# Nanobody design against a C11orf68 homolog

The starting design was a 124-residue nanobody that sat with CDR2 and CDR3 against a largely acidic, helical face of the UPF0696 protein C11orf68 homolog from Saccostrea cucullata, possibly one domain of that protein. Nothing here was measured: every structure and outcome is a prediction.

Target sequence: DDGFGWIRVVRSEKSKYENDSDEMDVLGLKEAWENLKASARDISKDKIFELANNFRVTAGKWMFFVSTGGKGDYLWSLVAKGIVNGNTLARKAKISASTLGRECPYANVHVVCIKNDNFCDEDQVYESERTIRSLGIKCQLQYKPDIFTRLEVYKNNIWNLRPTIYISNFDVISNATIIKEVW

Starting nanobody: QVQLVESGGGLVQTGDSLRLSCAASGRTISDAALGWFRQAPGKERELVAAISRRYDRTYYADFAKGRFTISRDNAKNMLYLRMSSLKPEDTAVYYCAADTKNNGYRHPSGYDYWGQGTQVTVSS

The predicted pose of the binder on its target:
């Protein structure tokens, strides 16, 4: 995912928990996935954790969606400033954008992705959500591990796996968030 | 660096309750996620329950839900598993484990320290 249609912000260069390509074994992951599909009747959440850890494909992201316009620009600016200023656990974020020189067929919806290093560490995922909320982001957040994208496991797959594994809702009346595991 | 020692296993009857303890030494485990696993003869080691390093979130295998309770006492450097309504199918060696490197606590691949295990046998 190298930039066509995305605007990115990064706080630092590679660090101890950034997914380093030298540490990830995507080819090994895909081979193991093919073997698992051929030999297993059911593919469980436990197996997804095992694959992620064994092949070090552990990154994931909180996502939210915004309409084109001032609110979207404002919310993105909160995220970008939070990343740059060190106010979030996340050190990387991106937002989808219109393509230069070619009109994007996207209606008027953009996705903001805010990355963390390891979805298998629920404490890290929850802490990332908290720091996103501390920026004033109050819309619904959805969490998707990168492993599902790399294995081409999309919604409505034959294994009934959900690529979105957490949903976070903010209740403005109670000023609190509720995170539900949905996979 | 960390040593984990289980205790409290033994022979019990169907329907009984039992509490397993896991003492950690070498350093505090307050920043670690912790888990209980079990392994019956001829079977793979499986997660029983896990507890997060922060916010005391817990996870239970389906067979354990409603019957088993995981808890921790950071001041005493202890992990516990209270098992109730025990069945012969619960017969296994039970292991405590720690994830000190934040690799994830829902799967054995995330754990870097393991105890030697304690036998639980449930007679019919």
């Amino acid at each position: 995912d190298d930039g066509f249609g995305w605007i990115r912000v990064v706080r630092s260069e590679k660090s101890k928990y950034e997914n380093d390509s030298d540490e990830m074994d995507v080819l090994g992951l895909k081979e193991a996935w093919e073997n698992l599909k051929a030999s297993a009747r059911d593919i469980s959440k436990d197996k997804i954790f095992e694959l992620a850890n064994n092949f070090r494909v552990t990154a994931g992201k909180w996502m939210f969606f915004v309409s084109t316009g001032g609110k979207g620009d404002y919310l993105w600016s909160l995220v970008a400033k939070g990343i740059v200023n060190g106010n979030t656990l996340a050190r990387k974020a991106k937002i989808s954008a219109s393509t230069l020189g070619r009109e994007c067929p996207y209606a008027n919806v953009h996705v903001v992705c805010i990355k963390n290093d390891n979805f298998c560490d629920e404490d890290q995922v929850y802490e990332s959500e908290r720091t996103i909320r501390s920026l004033g982001i109050k819309c619904q957040l959805q969490y998707k591990p990168d492993i599902f994208t790399r294995l081409e496991v999309y919604k409505n797959n034959i294994w009934n796996l959900r690529p979105t594994i957490y949903i976070s809702n903010f209740d403005v009346i109670s000023n609190a968030t509720i995170i539900k595991e949905v996979w | 660096q960390v040593q984990l020692v289980e205790s409290g296993g033994g022979l019990v009857q169907t329907g009984d309750s039992l509490r397993l303890s896991c003492a950690a030494s070498g350093r505090t485990i307050s920043d670690a996620a912790l888990g209980w696993f079990r392994q019956a003869p001829g079977k793979e080691r499986e997660l029983v329950a896990a507890i997060s390093r922060r916010y005391d979130r817990t996870y239970y295998a389906d067979f354990a839900k409603g019957r088993f309770t995981i808890s921790r006492d950071n001041a005493k450097n202890m992990l516990y598993l209270r098992m109730s309504s025990l069945k012969p199918e619960d017969t296994a060696v039970y292991y405590c484990a720690a994830d000190t490197k934040n690799n994830g606590y829902r799967h054995p691949s995330g754990y870097d320290y393991w105890g030697q295990g304690t036998q639980v046998t449930v007679s019919s």

Numbering is sequential along each chain, without an antibody scheme. In CDR2, binder R53, R54 and R57 formed salt bridges along the target stretch from D121 to E127. In CDR3, binder R106 paired with target E122 and E181, while H107 lay against target D46, F49 and E50. Each candidate was made from, and compared with, the best design so far, called the parent sequence.

## Y to F at position 55, R to Q at position 57

This candidate's predicted engagement with the target faded. Binder R57 had paired with target D123 and rested on Y126, whereas Y55 only grazed the target. The candidate had no reliable pose, so neither edit could be singled out.

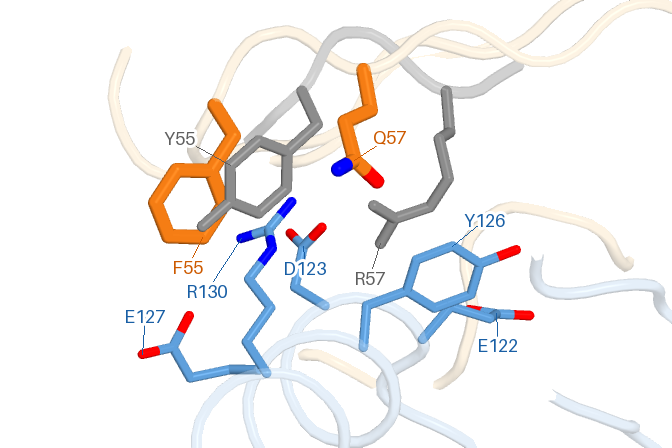
Binder edits R to Q at 57 and Y to F at 55 with target E122, D123, Y126, E127 and R130; old side chains are gray, new ones orange and target residues blue. These views use one predicted model apiece and draw its polar contacts as dashes; only those that persist from model to model count as bonds in the text.

## G to N at position 104, R to K at position 106

Benchmarked against the parent sequence, this pair ranked lower for predicted binding, and its placement was uncertain. Lysine keeps the charge but may not span target E122 and E181 as arginine's broad tip did. Losing the flexible glycine could also have mattered.

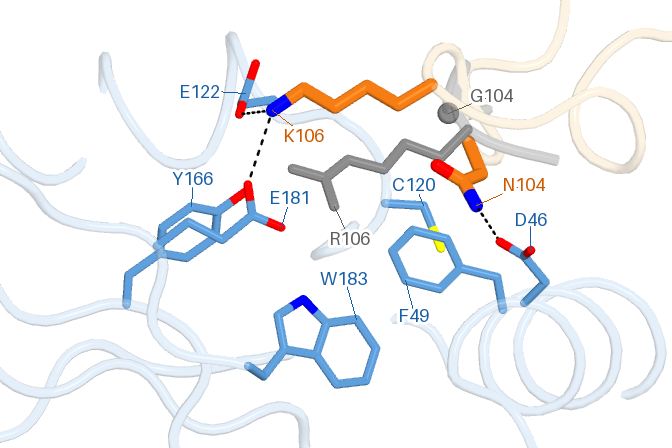
R to K at 106 and G to N at 104, with target F49, C120, E122 and E181.

## R to Y at position 53, Y to D at position 55

With these edits, the binder appeared to fall far below the parent sequence, without a dependable pose. Binder R53 had bridged target D121 and D123. Removing that charge while adding an acid nearby plausibly opposed the acidic surface.

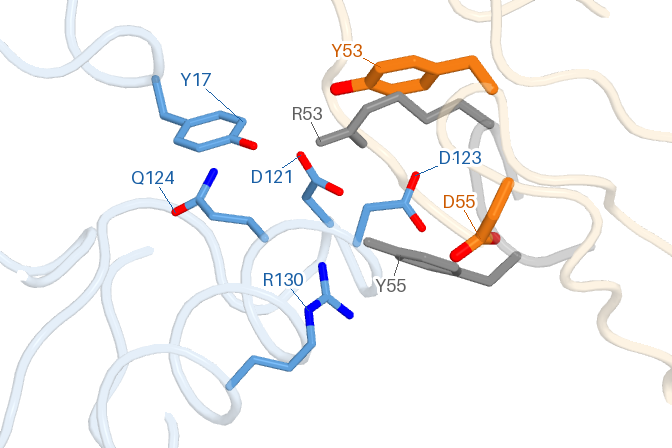
R to Y at 53 and Y to D at 55, with target D121, D123 and R130.

## D to E at position 56, Y to I at position 105

Predicted affinity fell, and the pose was unresolved. Binder D56 had no lasting contact, but Y105 had hydrogen-bonded to target E122, which an isoleucine side chain cannot do.

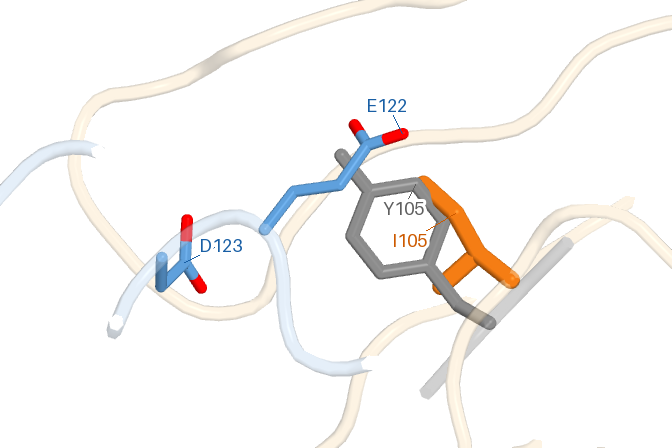
Y to I at 105, with target E122 and D123.

## R to E at position 54, Y to F at position 105

Modelled engagement dropped sharply, leaving no trustworthy pose. Binder R54 had paired with target E127, so reversing its charge probably brought repulsion. Phenylalanine also lacked tyrosine's hydroxyl for bonding to target E122.

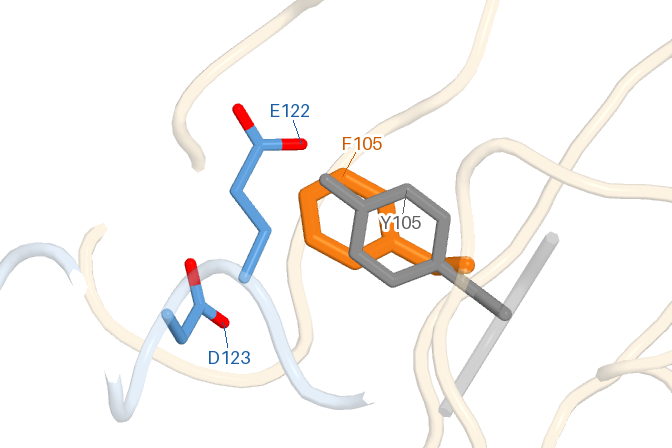
Y to F at 105, with target E122 and D123.

## G to R at position 104, Y to F at position 105

This candidate ranked below the parent sequence for predicted binding and could not be placed reliably. Binder G104 had skimmed target C120 and D121. Arginine's charge should suit that area, so its bulk or the missing tyrosine hydroxyl may have been the cost.

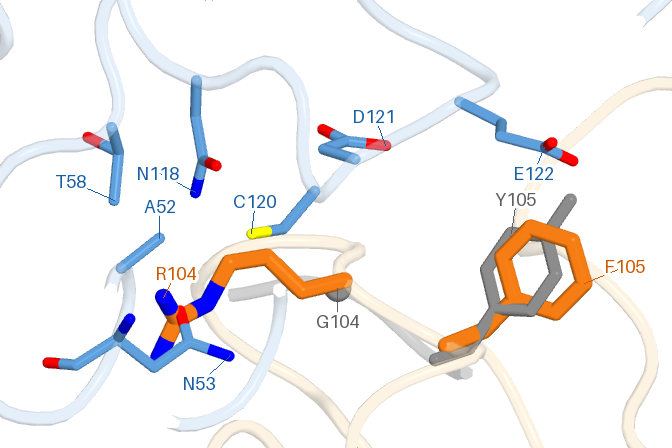
G to R at 104 and Y to F at 105, laid onto the earlier design's pose, with target C120, D121 and E122.

## N to F at position 102, N to R at position 103

With this pair, the binder was predicted to outbind the parent sequence. Binder F102 kept the backbone hydrogen bond to target N118 and added contact with Y17. Binder R103, replacing a marginal asparagine, gained a salt bridge to target D22 and a backbone bond to N53, despite lying near target R56. Wider reach may have outweighed the loss of binder R54's backbone bond to target D123. Both edits were carried forward.

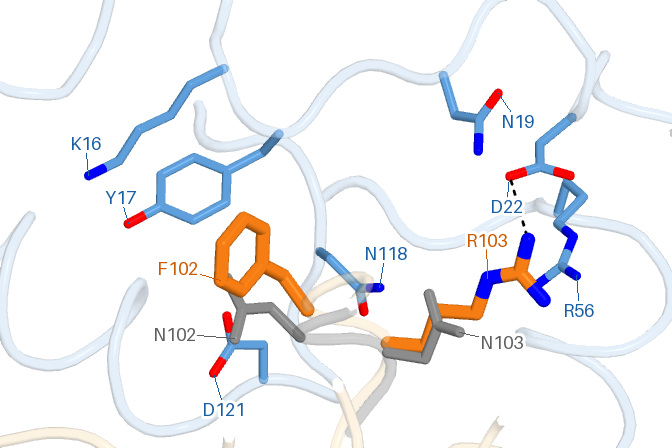
N to R at 103 and N to F at 102, with target Y17, D22, R56 and N118.

## R to D at position 103, S to Y at position 109

Computed affinity fell steeply, and no clear pose emerged. Aspartate could not keep the salt bridge to target D22, and bulky tyrosine replaced a serine that had bonded to target N53. Either could have contributed.

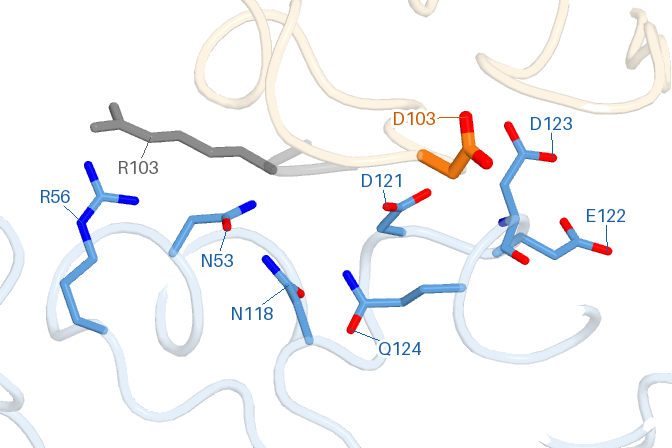
R to D at 103, laid onto the earlier design's pose, with target N53, R56 and D121.

## S to G at position 52, H to F at position 107

Predicted engagement strengthened, and both edits were kept. Binder position 52 still only brushed target D123. Binder F107 lay against target F49 and E50, giving up histidine's contact with D46 but perhaps suiting the aromatic F49 better. Binder Y55 also settled against target Y126 and E127, and R103's backbone bond moved from target N53 to N118.

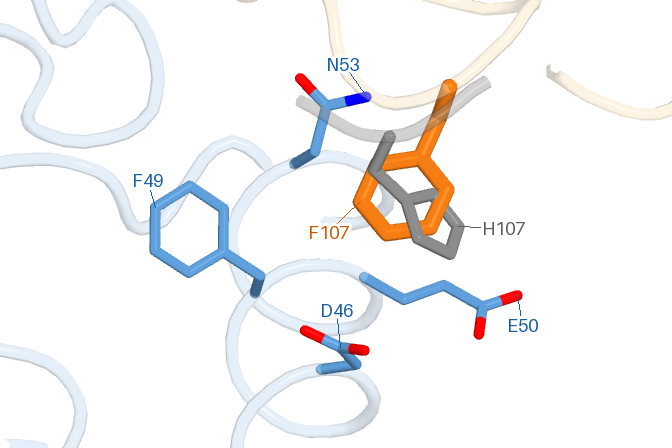
H to F at 107, with target D46, F49, E50 and N53.

## R to D at position 57

This single edit ranked far lower for predicted binding, with no settled pose. Binder R57 had by then paired with target E122 and both bonded to and rested on Y126. A short acid probably lost that coverage and repelled target E122 and D123.

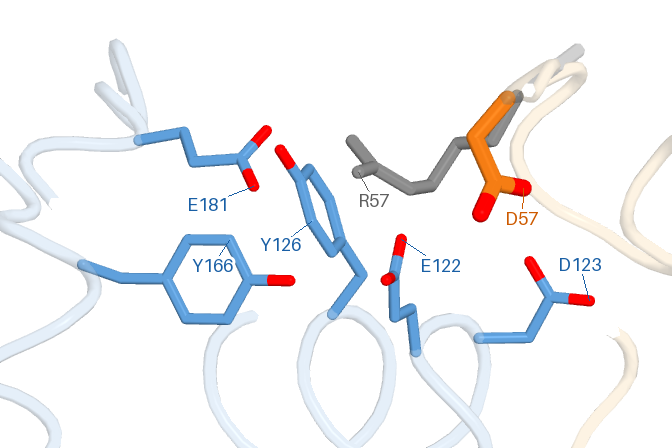
R to D at 57, laid onto the earlier design's pose, with target E122, D123 and Y126.

## R to G at position 53, R to I at position 106

With both arginines replaced, the binder appeared to underperform the parent sequence badly and lacked a credible pose. The edits removed salt bridges from binder R53 to target D121 and D123, and from binder R106 to target D46, E122 and E181, probably weakening both loops' hold.

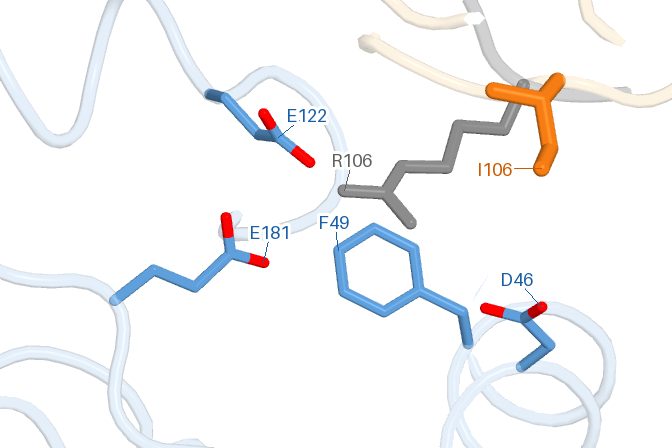
R to I at 106, laid onto the earlier design's pose, with target D46, F49, E122 and E181.

## R to L at position 57

Predicted affinity rose, and leucine was carried forward. It gave up arginine's salt bridge and hydrogen bond but nestled against target E122, D123 and Y126, while binder R54 regained its backbone bond to D123. Given the aspartate result, this position seemed to reward nonpolar contact and reject negative charge without needing a positive one.

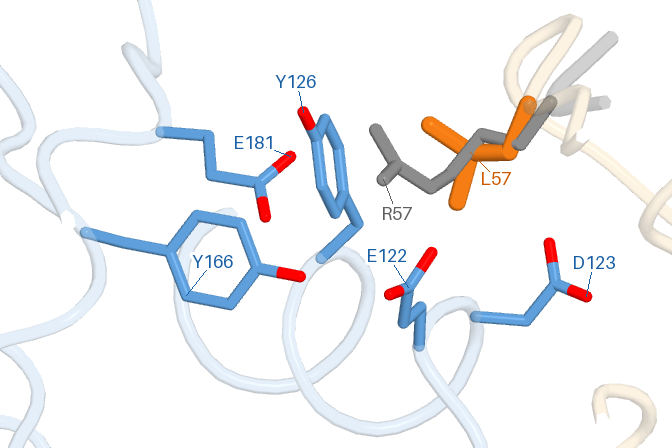
R to L at 57, with target E122, D123 and Y126.

## S to R at position 109

Modelled engagement stayed about level, and the edit was not kept. A hydrogen bond to target N53 gave way to contact with target N54, while binder R103 lost its salt bridge to target D22. The gains and losses may have cancelled.

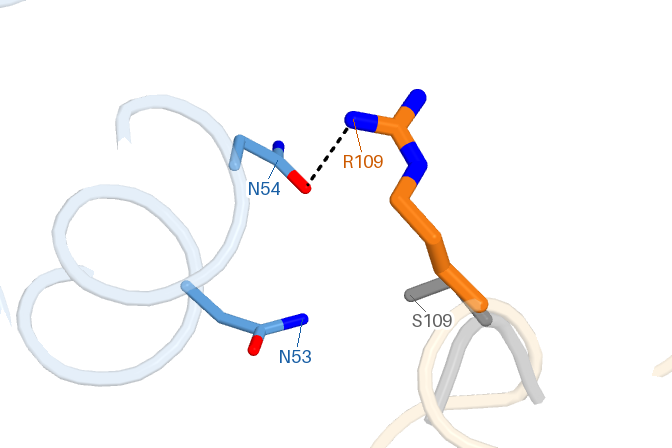
S to R at 109, with target N53 and N54.

## G to K at position 52, Y to F at position 105

Against the parent sequence, this pair ranked far lower for predicted binding, with its placement in doubt. Both old residues had made only faint contact, so the contacts did not explain the drop. Lysine may have crowded CDR2.

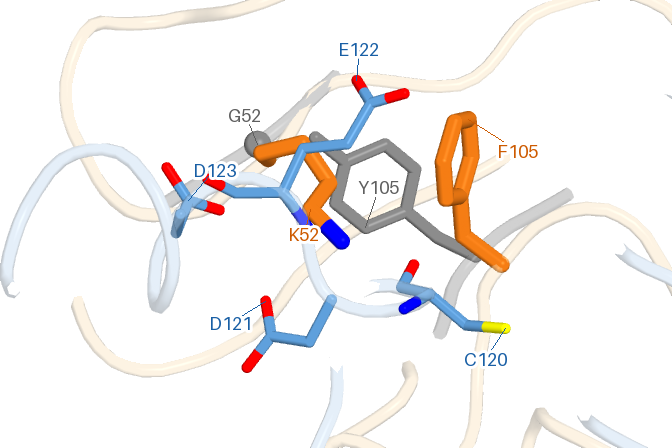
G to K at 52 and Y to F at 105, laid onto the earlier design's pose, with target C120, D121, E122 and D123.

## D to G at position 56, Y to R at position 105

With these edits, the binder appeared to roughly match the parent sequence, which was retained. Binder position 56 still made no lasting contact. Binder R105 gained a salt bridge to target E122 and Y55 a backbone bond to target D123, yet neither brought a net predicted gain.

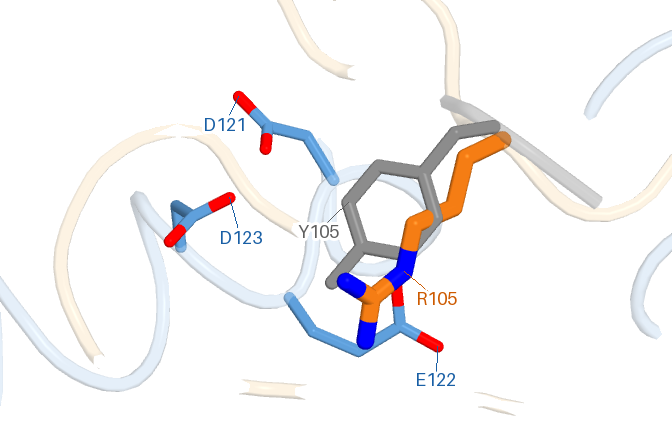
Y to R at 105, with target D121, E122 and D123.

## Y to Q at position 55, Y to R at position 105

Computed affinity rose, and both edits were kept. Binder R105 paired with and lay along target E122, while Q55 gave up tyrosine's contacts with target D123, Y126, E127 and R130. The pose shifted: binder F102 moved from target Y17 to D121, and R103 left target D22 and N118 for N53. Since R105 had brought no gain alongside G56, the benefit may have depended on this repositioning.

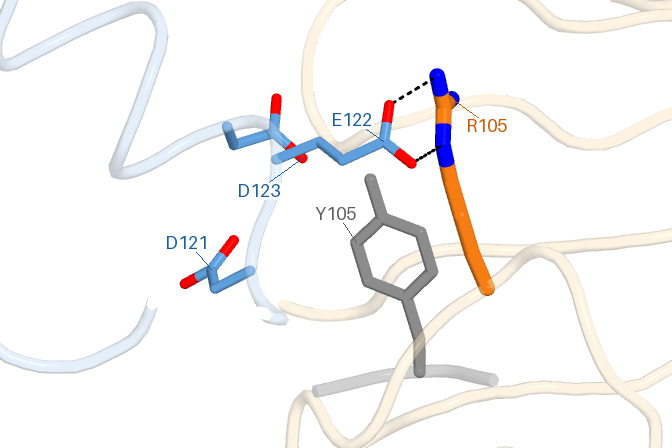
Y to R at 105, with target D121, E122 and D123.

## R to L at position 53, R to E at position 103

Predicted engagement weakened greatly, with no convincing pose. Leucine could not keep binder R53's salt bridge to target D121. Glutamate replaced an arginine resting on target N53, adding negative charge near an acidic face. Their shares could not be separated.

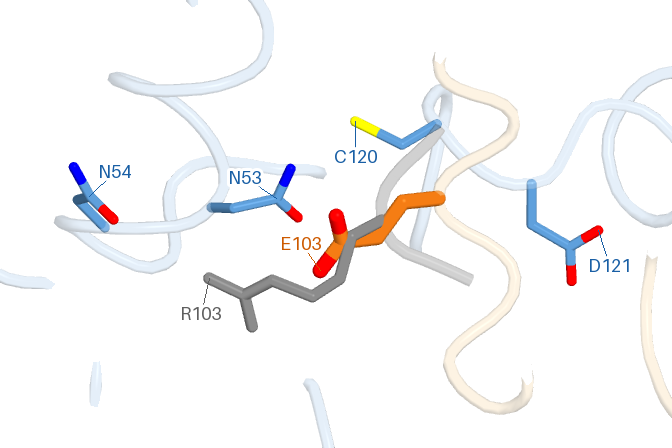
R to E at 103, laid onto the earlier design's pose, with target N53, N54, C120 and D121.

## The final design and what the target favors

The best design carried G52, Q55, L57, F102, R103, R105 and F107. It ranked far above the start for predicted binding, with moderate confidence in its interface.

Final nanobody: QVQLVESGGGLVQTGDSLRLSCAASGRTISDAALGWFRQAPGKERELVAAIGRRQDLTYYADFAKGRFTISRDNAKNMLYLRMSSLKPEDTAVYYCAADTKFRGRRFPSGYDYWGQGTQVTVSS

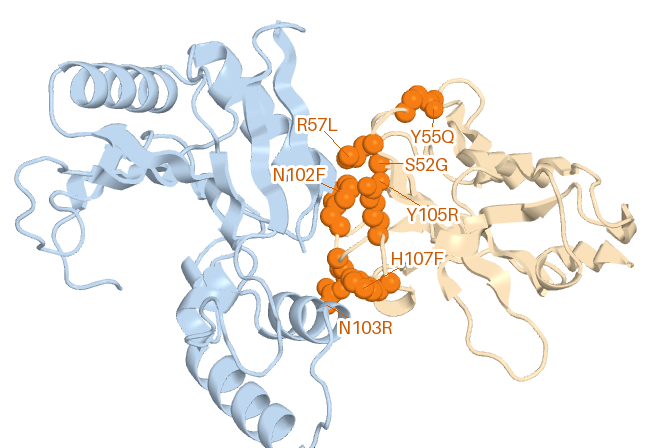
The whole final complex, target pale blue and binder pale orange, with side chains that differ from the start as orange spheres.

The predictions favored arginines facing the target's acids: binder R53 at D121, R105 at E122, and R106 at E122 and E181. Binder R54 and R103 added backbone bonds to target D123 and N53, respectively. Nonpolar side chains suited the sites between, with binder L57 against target Y126, F107 against K45, D46 and F49, and F102 against D121. Only the leucine's benefit was isolated.

The predictions argued against acids at binder positions 53 to 55 where tried, namely 54 and 55, and at 57 and 103. They also disfavored replacing R53 or R106, bulk at 52 or 104, and purely nonpolar residues at 105. Apart from aspartate at 57, these warnings came from paired edits and remain tentative.